# Nanobody mutations against a Rhodospirillaceae acyl carrier protein

The target was an acyl carrier protein from a Rhodospirillaceae bacterium.

Target sequence: MATGTDHQPSPDTFAALYEVIGGFNKTGTVLTPGTRFSEDLNFDSLVVMEFVAEVEDRFDISVPLNLLPDIATIADFAVALEKIVAEDRR

Starting nanobody, numbered sequentially rather than by an antibody scheme: DVQLQASGGGSVQAGGSLRLSCVASQNIFDSYRVGWYRQVPGSQRERVALIRGEFTIYAGSVEGRFTISRDNAKNSIYLQMNNLKPEDSAVYYCRARGNPTYWGQGTQVTVSS

Here is the predicted structure of the unmutated complex.
């Protein structure tokens, strides 16, 4: 049984991600932590990679490619992002 | 320390082509996220093209006209720029993103109408 507290991203991380996603959100889908990039936002693989590149530039980080297959929702990405920022300390 | 050297810029008329080159001093392009950025003076650098894993990603303004490629044997990446427009005029920089991130020196591209 996992607690939700060990991996809950901060509200600030979600707010930053929502701002970036807004530039790719053609349909105006309401963004929540459970929103799925493919199924809900209709991001294909290329758009996902464009979004990731924008996040990398905004946060001045590098997102390892081996993390992407495990990411389906905004919350998944927010968790990964916080880990990357903490490890990179950039 | 790794050094990136960009070259191949120059002046060309609209509709022309240029090919930029970026050479790394060490073999880093197989493990780093590599790409081209450009900057007009007084503006922030803009991402133009990126290789990330198996994907190539282009800014919308250059899609269909620019092609990024990599030659690992020469520790190089390239940007083929076709059908150039005056709006493409900028200093172009190559970048290898990782830990740490490296930037190349700029190479000027000037497109006359």
């Amino acid at each position: 049984m996992a607690t939700g507290t060990d991996h809950q991203p901060s509200p600030d991380t979600f707010a930053a991600l929502y701002e970036v996603i807004g530039g790719f959100n053609k349909t105006g889908t309401v963004l929540t932590p459970g929103t799925r990039f493919s199924e809900d936002l209709n991001f294909d693989s290329l758009v996902v990679m464009e979004f990731v590149a924008e996040v990398e530039d905004r946060f001045d980080i590098s997102v390892p490619l081996n993390l992407l297959p495990d990411i389906a929702t905004i919350a998944d990405f927010a968790v990964a992002l916080e880990k990357i920022v903490a490890e990179d300390r950039r | 320390d790794v050094q990136l050297q960009a070259s191949g810029g120059g002046s060309v008329q609209a509709g022309g082509s240029l090919r930029l080159s970026c050479v790394a001093s060490q073999n880093i392009f197989d493990s780093y996220r590599v790409g081209w950025y450009r900057q007009v003076p007084g503006s922030q650098r803009e991402r133009v093209a990126l290789i990330r894993g198996e994907f190539t990603i282009y800014a919308g303004s250059v899609e269909g006209r620019f092609t990024i490629s990599r030659d690992n044997a020469k520790n190089s990446i390239y940007l083929q720029m076709n059908n150039l427009k005056p709006e493409d005029s900028a200093v172009y920089y190559c970048r290898a993103r990782g830990n740490p991130t490296y930037w190349g020196q700029g190479t000027q591209v000037t497109v006359s109408s």

All structures were modelled, and every binding outcome is a prediction drawn from them, not a measurement.

## CDR2 and CDR3

In round 1, R97K in the binder's CDR3 was predicted to weaken binding relative to the starting design. Neither version could be placed reliably on the target, so no contacts explained the difference. The starting design remained the current lead.

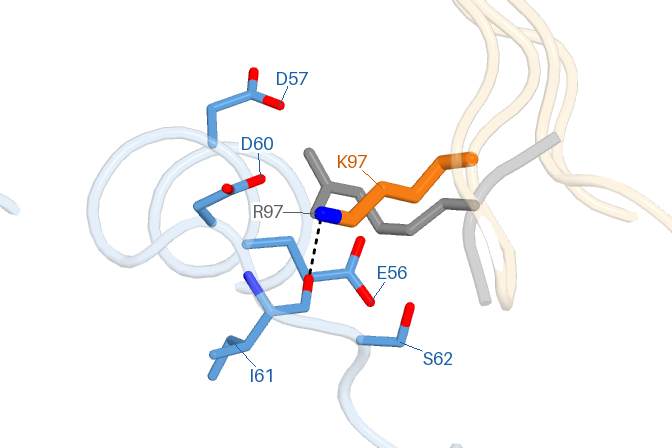
R97K near target E56, D57, D60, I61 and S62, with the old side chain in gray, the new one in orange and target residues in blue. Throughout, dashed lines are the polar contacts of just the one model drawn; the text goes by what most predictions agree on, which may be fewer bonds.

With R52Y in CDR2, in round 2, the predicted affinity rose sharply. Where the starting design had no dependable pose, the new tyrosine lay against target M49, E56 and L65 and hydrogen-bonded to E56. The methionine and leucine probably offered a nonpolar surface better suited to a ring than to a charged arginine. This variant became the current lead.

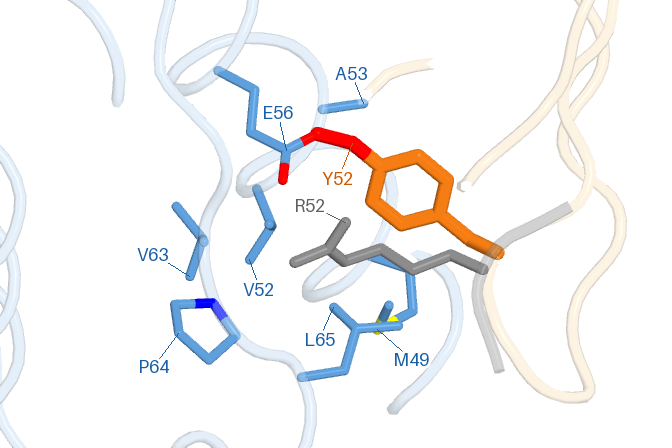
R52Y with target M49, V52, A53, E56 and L65.

Round 3 evaluated L50F+G53S, both in CDR2, which hurt predicted binding. Binder L50 had grazed target A53, and binder G53 had grazed target L65, but neither replacement kept a steady contact. A new salt bridge from binder R95 to target D60 did not compensate. These small changes did little to explain the decline or assign it to either mutation.

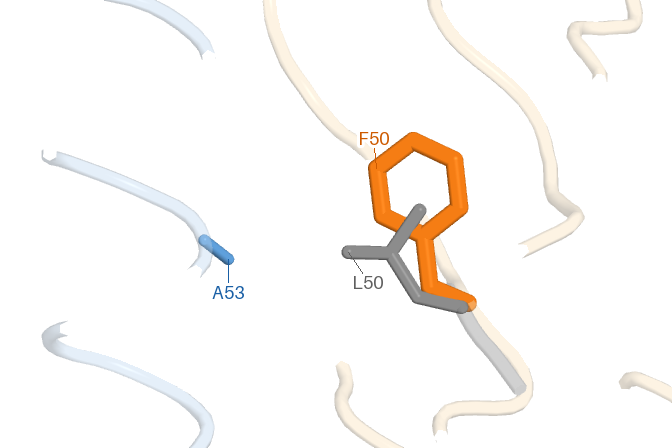
L50F beside target A53.

In round 4, Y52K+R97Q was expected to weaken binding greatly, and the model no longer settled on a pose. Besides the contacts of binder Y52, the pair removed those of R97, which had formed salt bridges with target E56, D57 and D60, packed against E56, I61 and S62, and hydrogen-bonded to the I61 backbone. Charge on a nonpolar patch and loss of charge beside an acidic one were both plausible causes, and the round could not separate them.

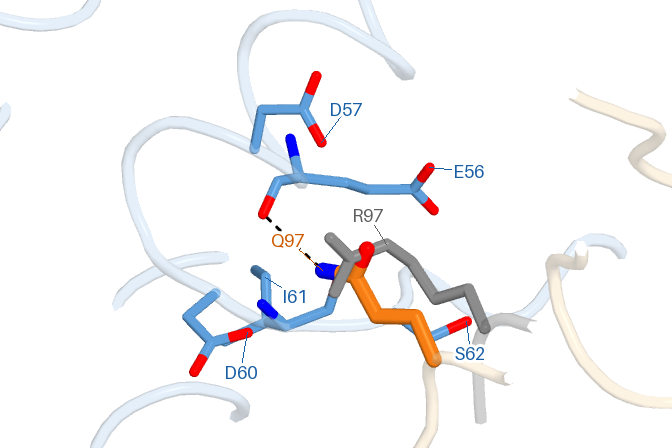
R97Q with target E56, D57, D60, I61 and S62.

## CDR1 and CDR3

In round 5, the CDR1 pair S31D+R33K was predicted to outperform the current lead. Binder position 31 had no steady target contact before or after. K33 preserved the arginine's salt bridge to target E56, its hydrogen bond to the V63 backbone and its packing on L65, while adding packing on E56 and a hydrogen bond to S62. The binder's framework residue R47 also came to rest against target D57. The contacts suggested that lysine fitted this site well, but neither mutation was tested alone. Both were carried forward.

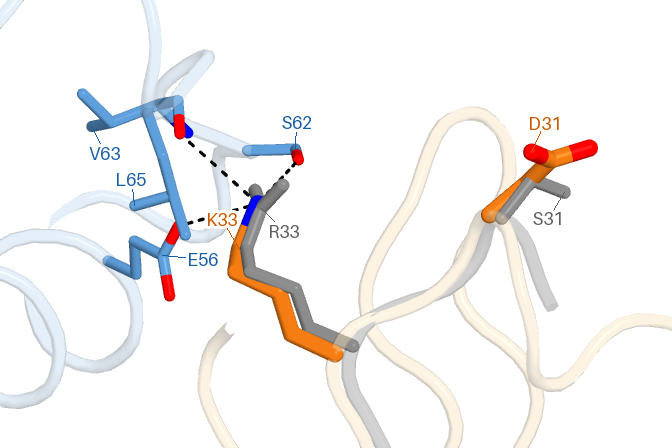
R33K and S31D, shown with target E56, S62, V63 and L65.

R97G, in round 6, severely weakened modelled binding. In the current lead, binder R97 formed salt bridges with target D57 and D60, hydrogen-bonded to the backbone of E56 and I61, and packed along E56, I61 and S62. With glycine, no reliable pose remained. As a single mutation, this pointed to the arginine as an anchor, although glycine may also have loosened the loop.

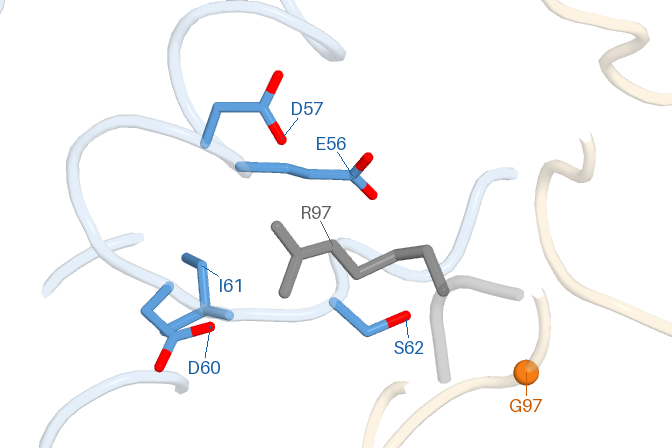
R97G laid onto the earlier design's pose, with target E56, D57, D60, I61 and S62.

With G98S in CDR3, in round 7, the computed affinity fell. Glycine and serine each only brushed target S62, and the binder actually gained salt bridges, from R95 to target D60 and from R97 to target E56. The contacts did not account for the loss.

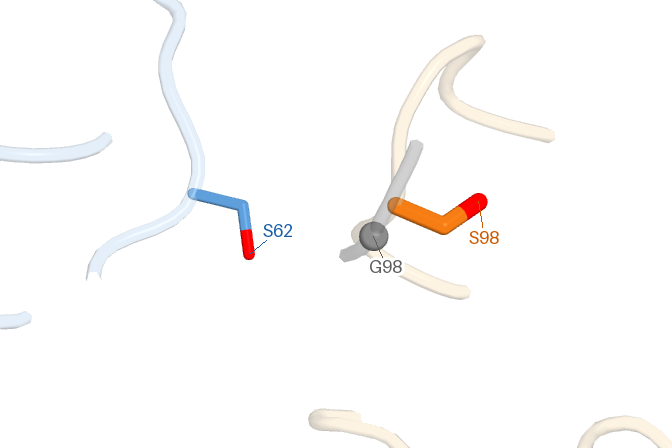
G98S beside target S62.

## The target's helical face and acidic edge

Round 8 tested I57N in CDR2, which badly hurt predicted binding. The binder's isoleucine had packed against target M49 and E50, whereas asparagine made only glancing contact with E50. Binder R47 also lost its packing on target E54 and D57, and binder Y52 its packing on target A53. A nonpolar side chain here apparently helped seat the binder along the helix.

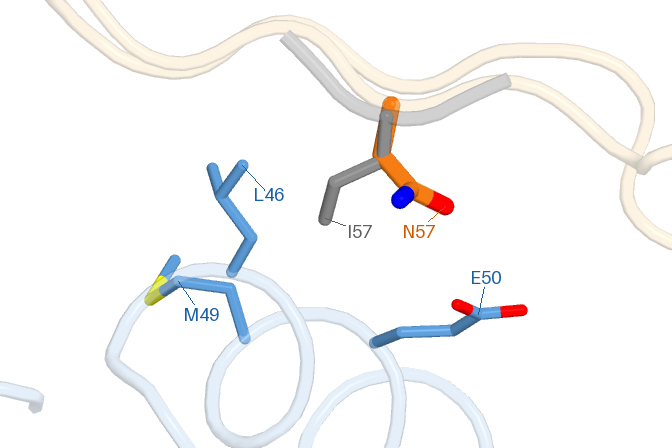
I57N with target L46, M49 and E50.

In round 9, L50V was expected to leave binding essentially as it was. The binder's leucine had scarcely reached target A53, and the shorter valine had no steady contact. Binder R47 exchanged packing on target E54 and D57 for a hydrogen bond to the A53 backbone, and binder R97 gained packing on target D60. Position 50 seemed to contribute little directly, and the current lead kept its leucine.

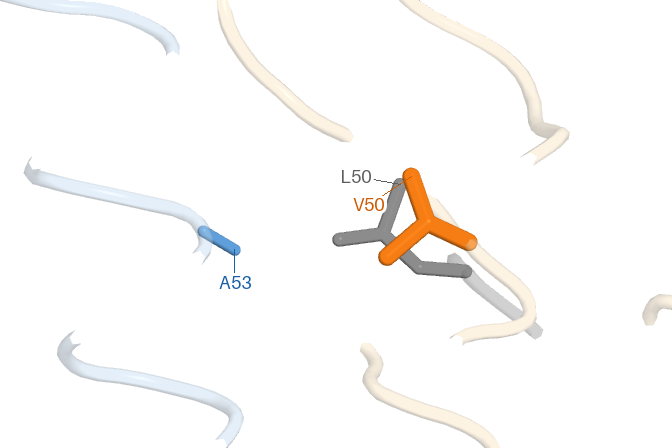
L50V beside target A53.

R97K returned in round 10 and was predicted to underperform the current lead, this time with a pose to interpret. Lysine retained the salt bridge to target D60, the hydrogen bond to the I61 backbone and packing on E56 and I61. It lost the D57 salt bridge, the bond to the E56 backbone and the packing on S62. Positive charge alone thus appeared insufficient: arginine's broad guanidinium group can engage more partners at once than lysine's amine.

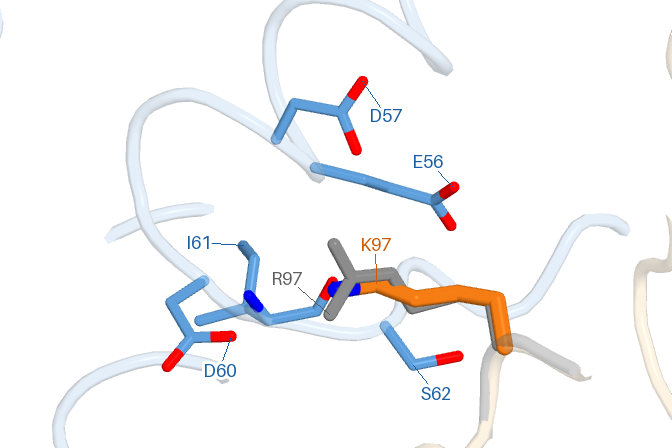
R97K with target E56, D57, D60, I61 and S62.

I57S, in round 11, greatly weakened predicted binding. Serine packed on target E50 and hydrogen-bonded to it, but gave up the isoleucine's contact with M49. Binder Y52 lost its packing on target A53 and its hydrogen bond to E56, and binder R47 lost its packing on target E54. Together with I57N, this suggested that a polar side chain could not replace nonpolar bulk here, even when it found a hydrogen-bond partner.

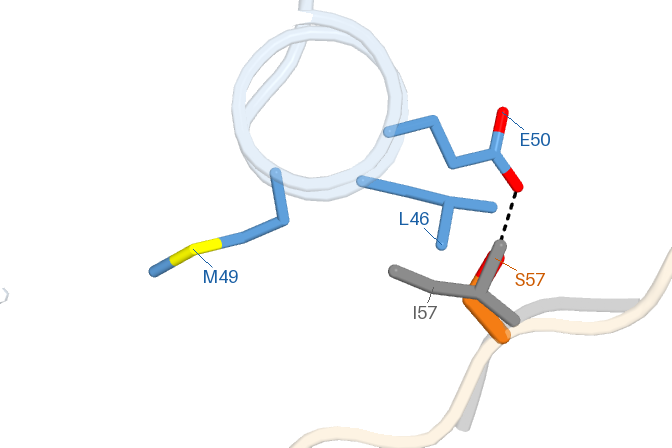
I57S with target L46, M49 and E50.

With Y52I, in round 12, the predicted affinity rose. In the current lead, the binder's tyrosine had rested on target A53 and E56, with a hydrogen bond to E56. Isoleucine instead packed against target M49, V52 and L65, an entirely nonpolar set. Binder R97 gained packing on target D60, while binder R47 lost packing on target E54 and D57, and binder I57 lost target M49. A closer hydrophobic fit probably outweighed these losses and the missing hydrogen bond. The variant became the current lead.

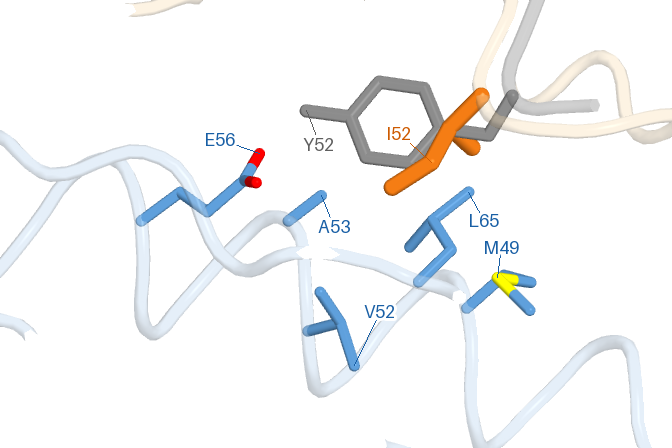
Y52I with target M49, V52, A53, E56 and L65.

## Around target E56 and L65

Round 13 evaluated R97L, which did substantial harm to modelled binding. Leucine kept only packing on target E56, losing the salt bridges to D57 and D60, the backbone hydrogen bonds and the remaining packing. Binder I52 also lost contact with target V52. Nonpolar bulk was evidently a poor substitute at a site lined with carboxylates and backbone carbonyls.

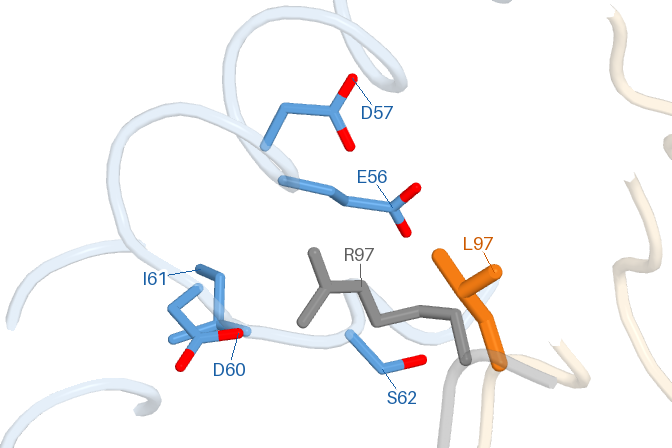
R97L with target E56, D57, D60, I61 and S62.

In round 14, I52F was expected to weaken binding greatly. Phenylalanine still packed on target M49 and L65 but no longer on V52. Binder K33 lost its hydrogen bond to target S62, although binder I57 regained target M49. Shape seemed to matter as well as hydrophobicity: tyrosine had improved on arginine, but neither aromatic ring matched the compact, branched isoleucine.

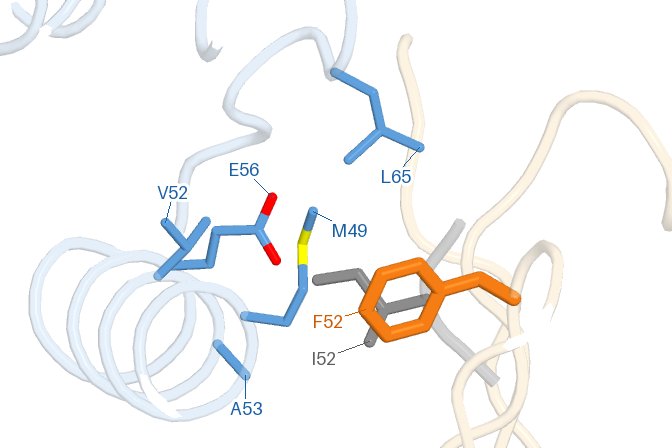
I52F with target M49, V52, A53, E56 and L65.

K33S, in round 15, was predicted to fall far short of the current lead. The binder's lysine had formed a salt bridge with target E56, hydrogen-bonded to S62 and the V63 backbone, and packed on E56 and L65. Serine merely grazed E56. The site probably required the length and positive charge that lysine and the original arginine shared.

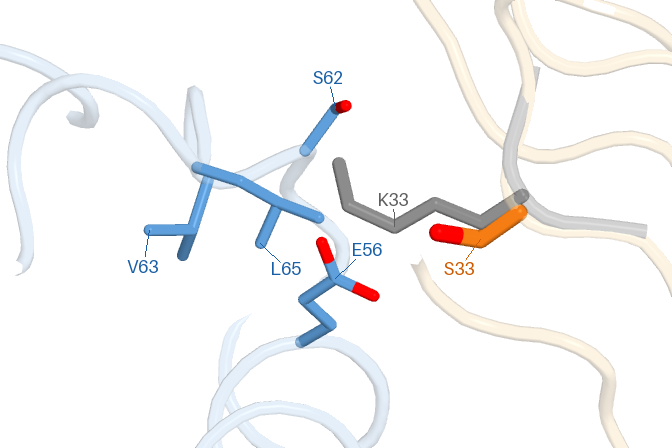
K33S with target E56, S62, V63 and L65.

## CDR2 and its neighboring loops

T56Y in CDR2, in round 16, left predicted binding about the same. Threonine and tyrosine each made only marginal contact with target L46, and binder I57 regained packing on target M49. The position appeared to lie at the rim of the interface, where a larger side chain found little to engage. The threonine was retained.

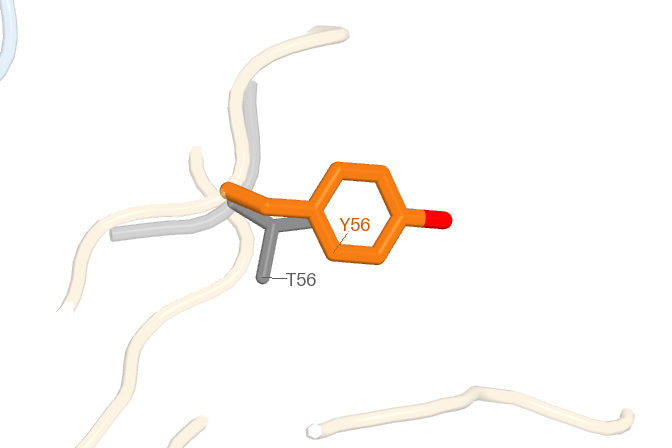
T56Y, with no target residue close enough to be drawn.

With K33Y+F55Y, in round 17, the computed affinity fell steeply and no trustworthy pose was found. The pair removed the charge that binder K33 had directed at target E56 and added a hydroxyl to binder F55, a CDR2 residue that had packed on target S45, L46 and M49. In light of K33S, losing the lysine may have been enough, but the effect of F55Y alone remained unknown.

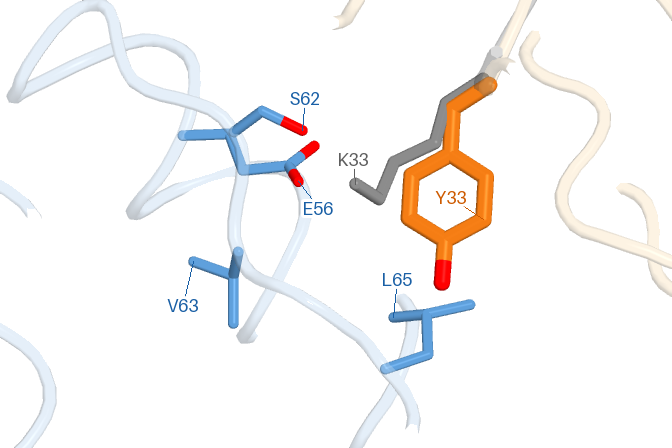
K33Y laid onto the earlier design's pose, with target E56, S62, V63 and L65.

Round 18 tested F55S+N99H, which hurt predicted binding. Serine at binder position 55 kept contact with target M49 but lost S45 and L46. In CDR3, N99 had only skimmed target S62 and D88, whereas histidine packed on D88 and hydrogen-bonded to it. Binder R47 gained packing on target E54, and binder I52 lost target V52. The lost nonpolar packing may have outweighed the gains, but neither mutation was isolated.

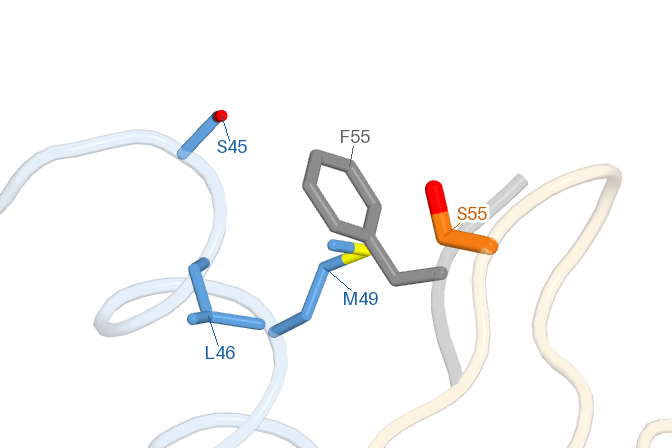
F55S with target S45, L46 and M49.

## What the predictions favor

The best design was the lead from round 12, which differed from the start by S31D+R33K+R52I. It had a confidently modelled interface and was predicted to bind far better than the starting nanobody.

Final sequence: DVQLQASGGGSVQAGGSLRLSCVASQNIFDDYKVGWYRQVPGSQRERVALIIGEFTIYAGSVEGRFTISRDNAKNSIYLQMNNLKPEDSAVYYCRARGNPTYWGQGTQVTVSS

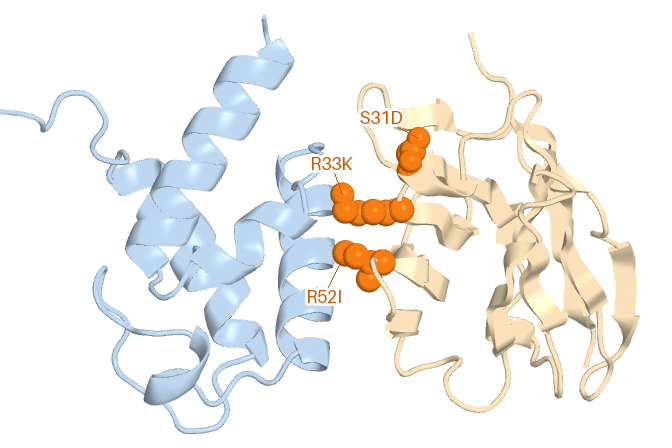
The whole final complex, with the target in pale blue, the binder in pale orange and side chains that differ from the start as orange spheres.

The predictions favored a binder that paired positive charge with closely fitted nonpolar packing. On the target's acidic surface, binder position 97 needed arginine to reach D57, D60 and the neighboring backbone, and position 33 needed a long, positive side chain, lysine in the best design, directed at E56. Binder R47 formed salt bridges with target E54 and D57, while binder R95 and Y37 also engaged target D57, although these supporting residues were never varied.

On the nonpolar side, the models preferred isoleucine at binder position 52, against target M49, V52 and L65, and at binder position 57, beside target E50. Binder F55 covered target S45, L46 and M49 and appeared worth keeping, though it was changed only alongside other residues.

The peripheral binder positions 50 and 56 tolerated valine and tyrosine, respectively, without predicted gain. The predictions argued against replacing binder R97, even with lysine, and against a short, neutral residue at 33, phenylalanine in place of isoleucine at 52, small polar residues at 57 and serine at 98.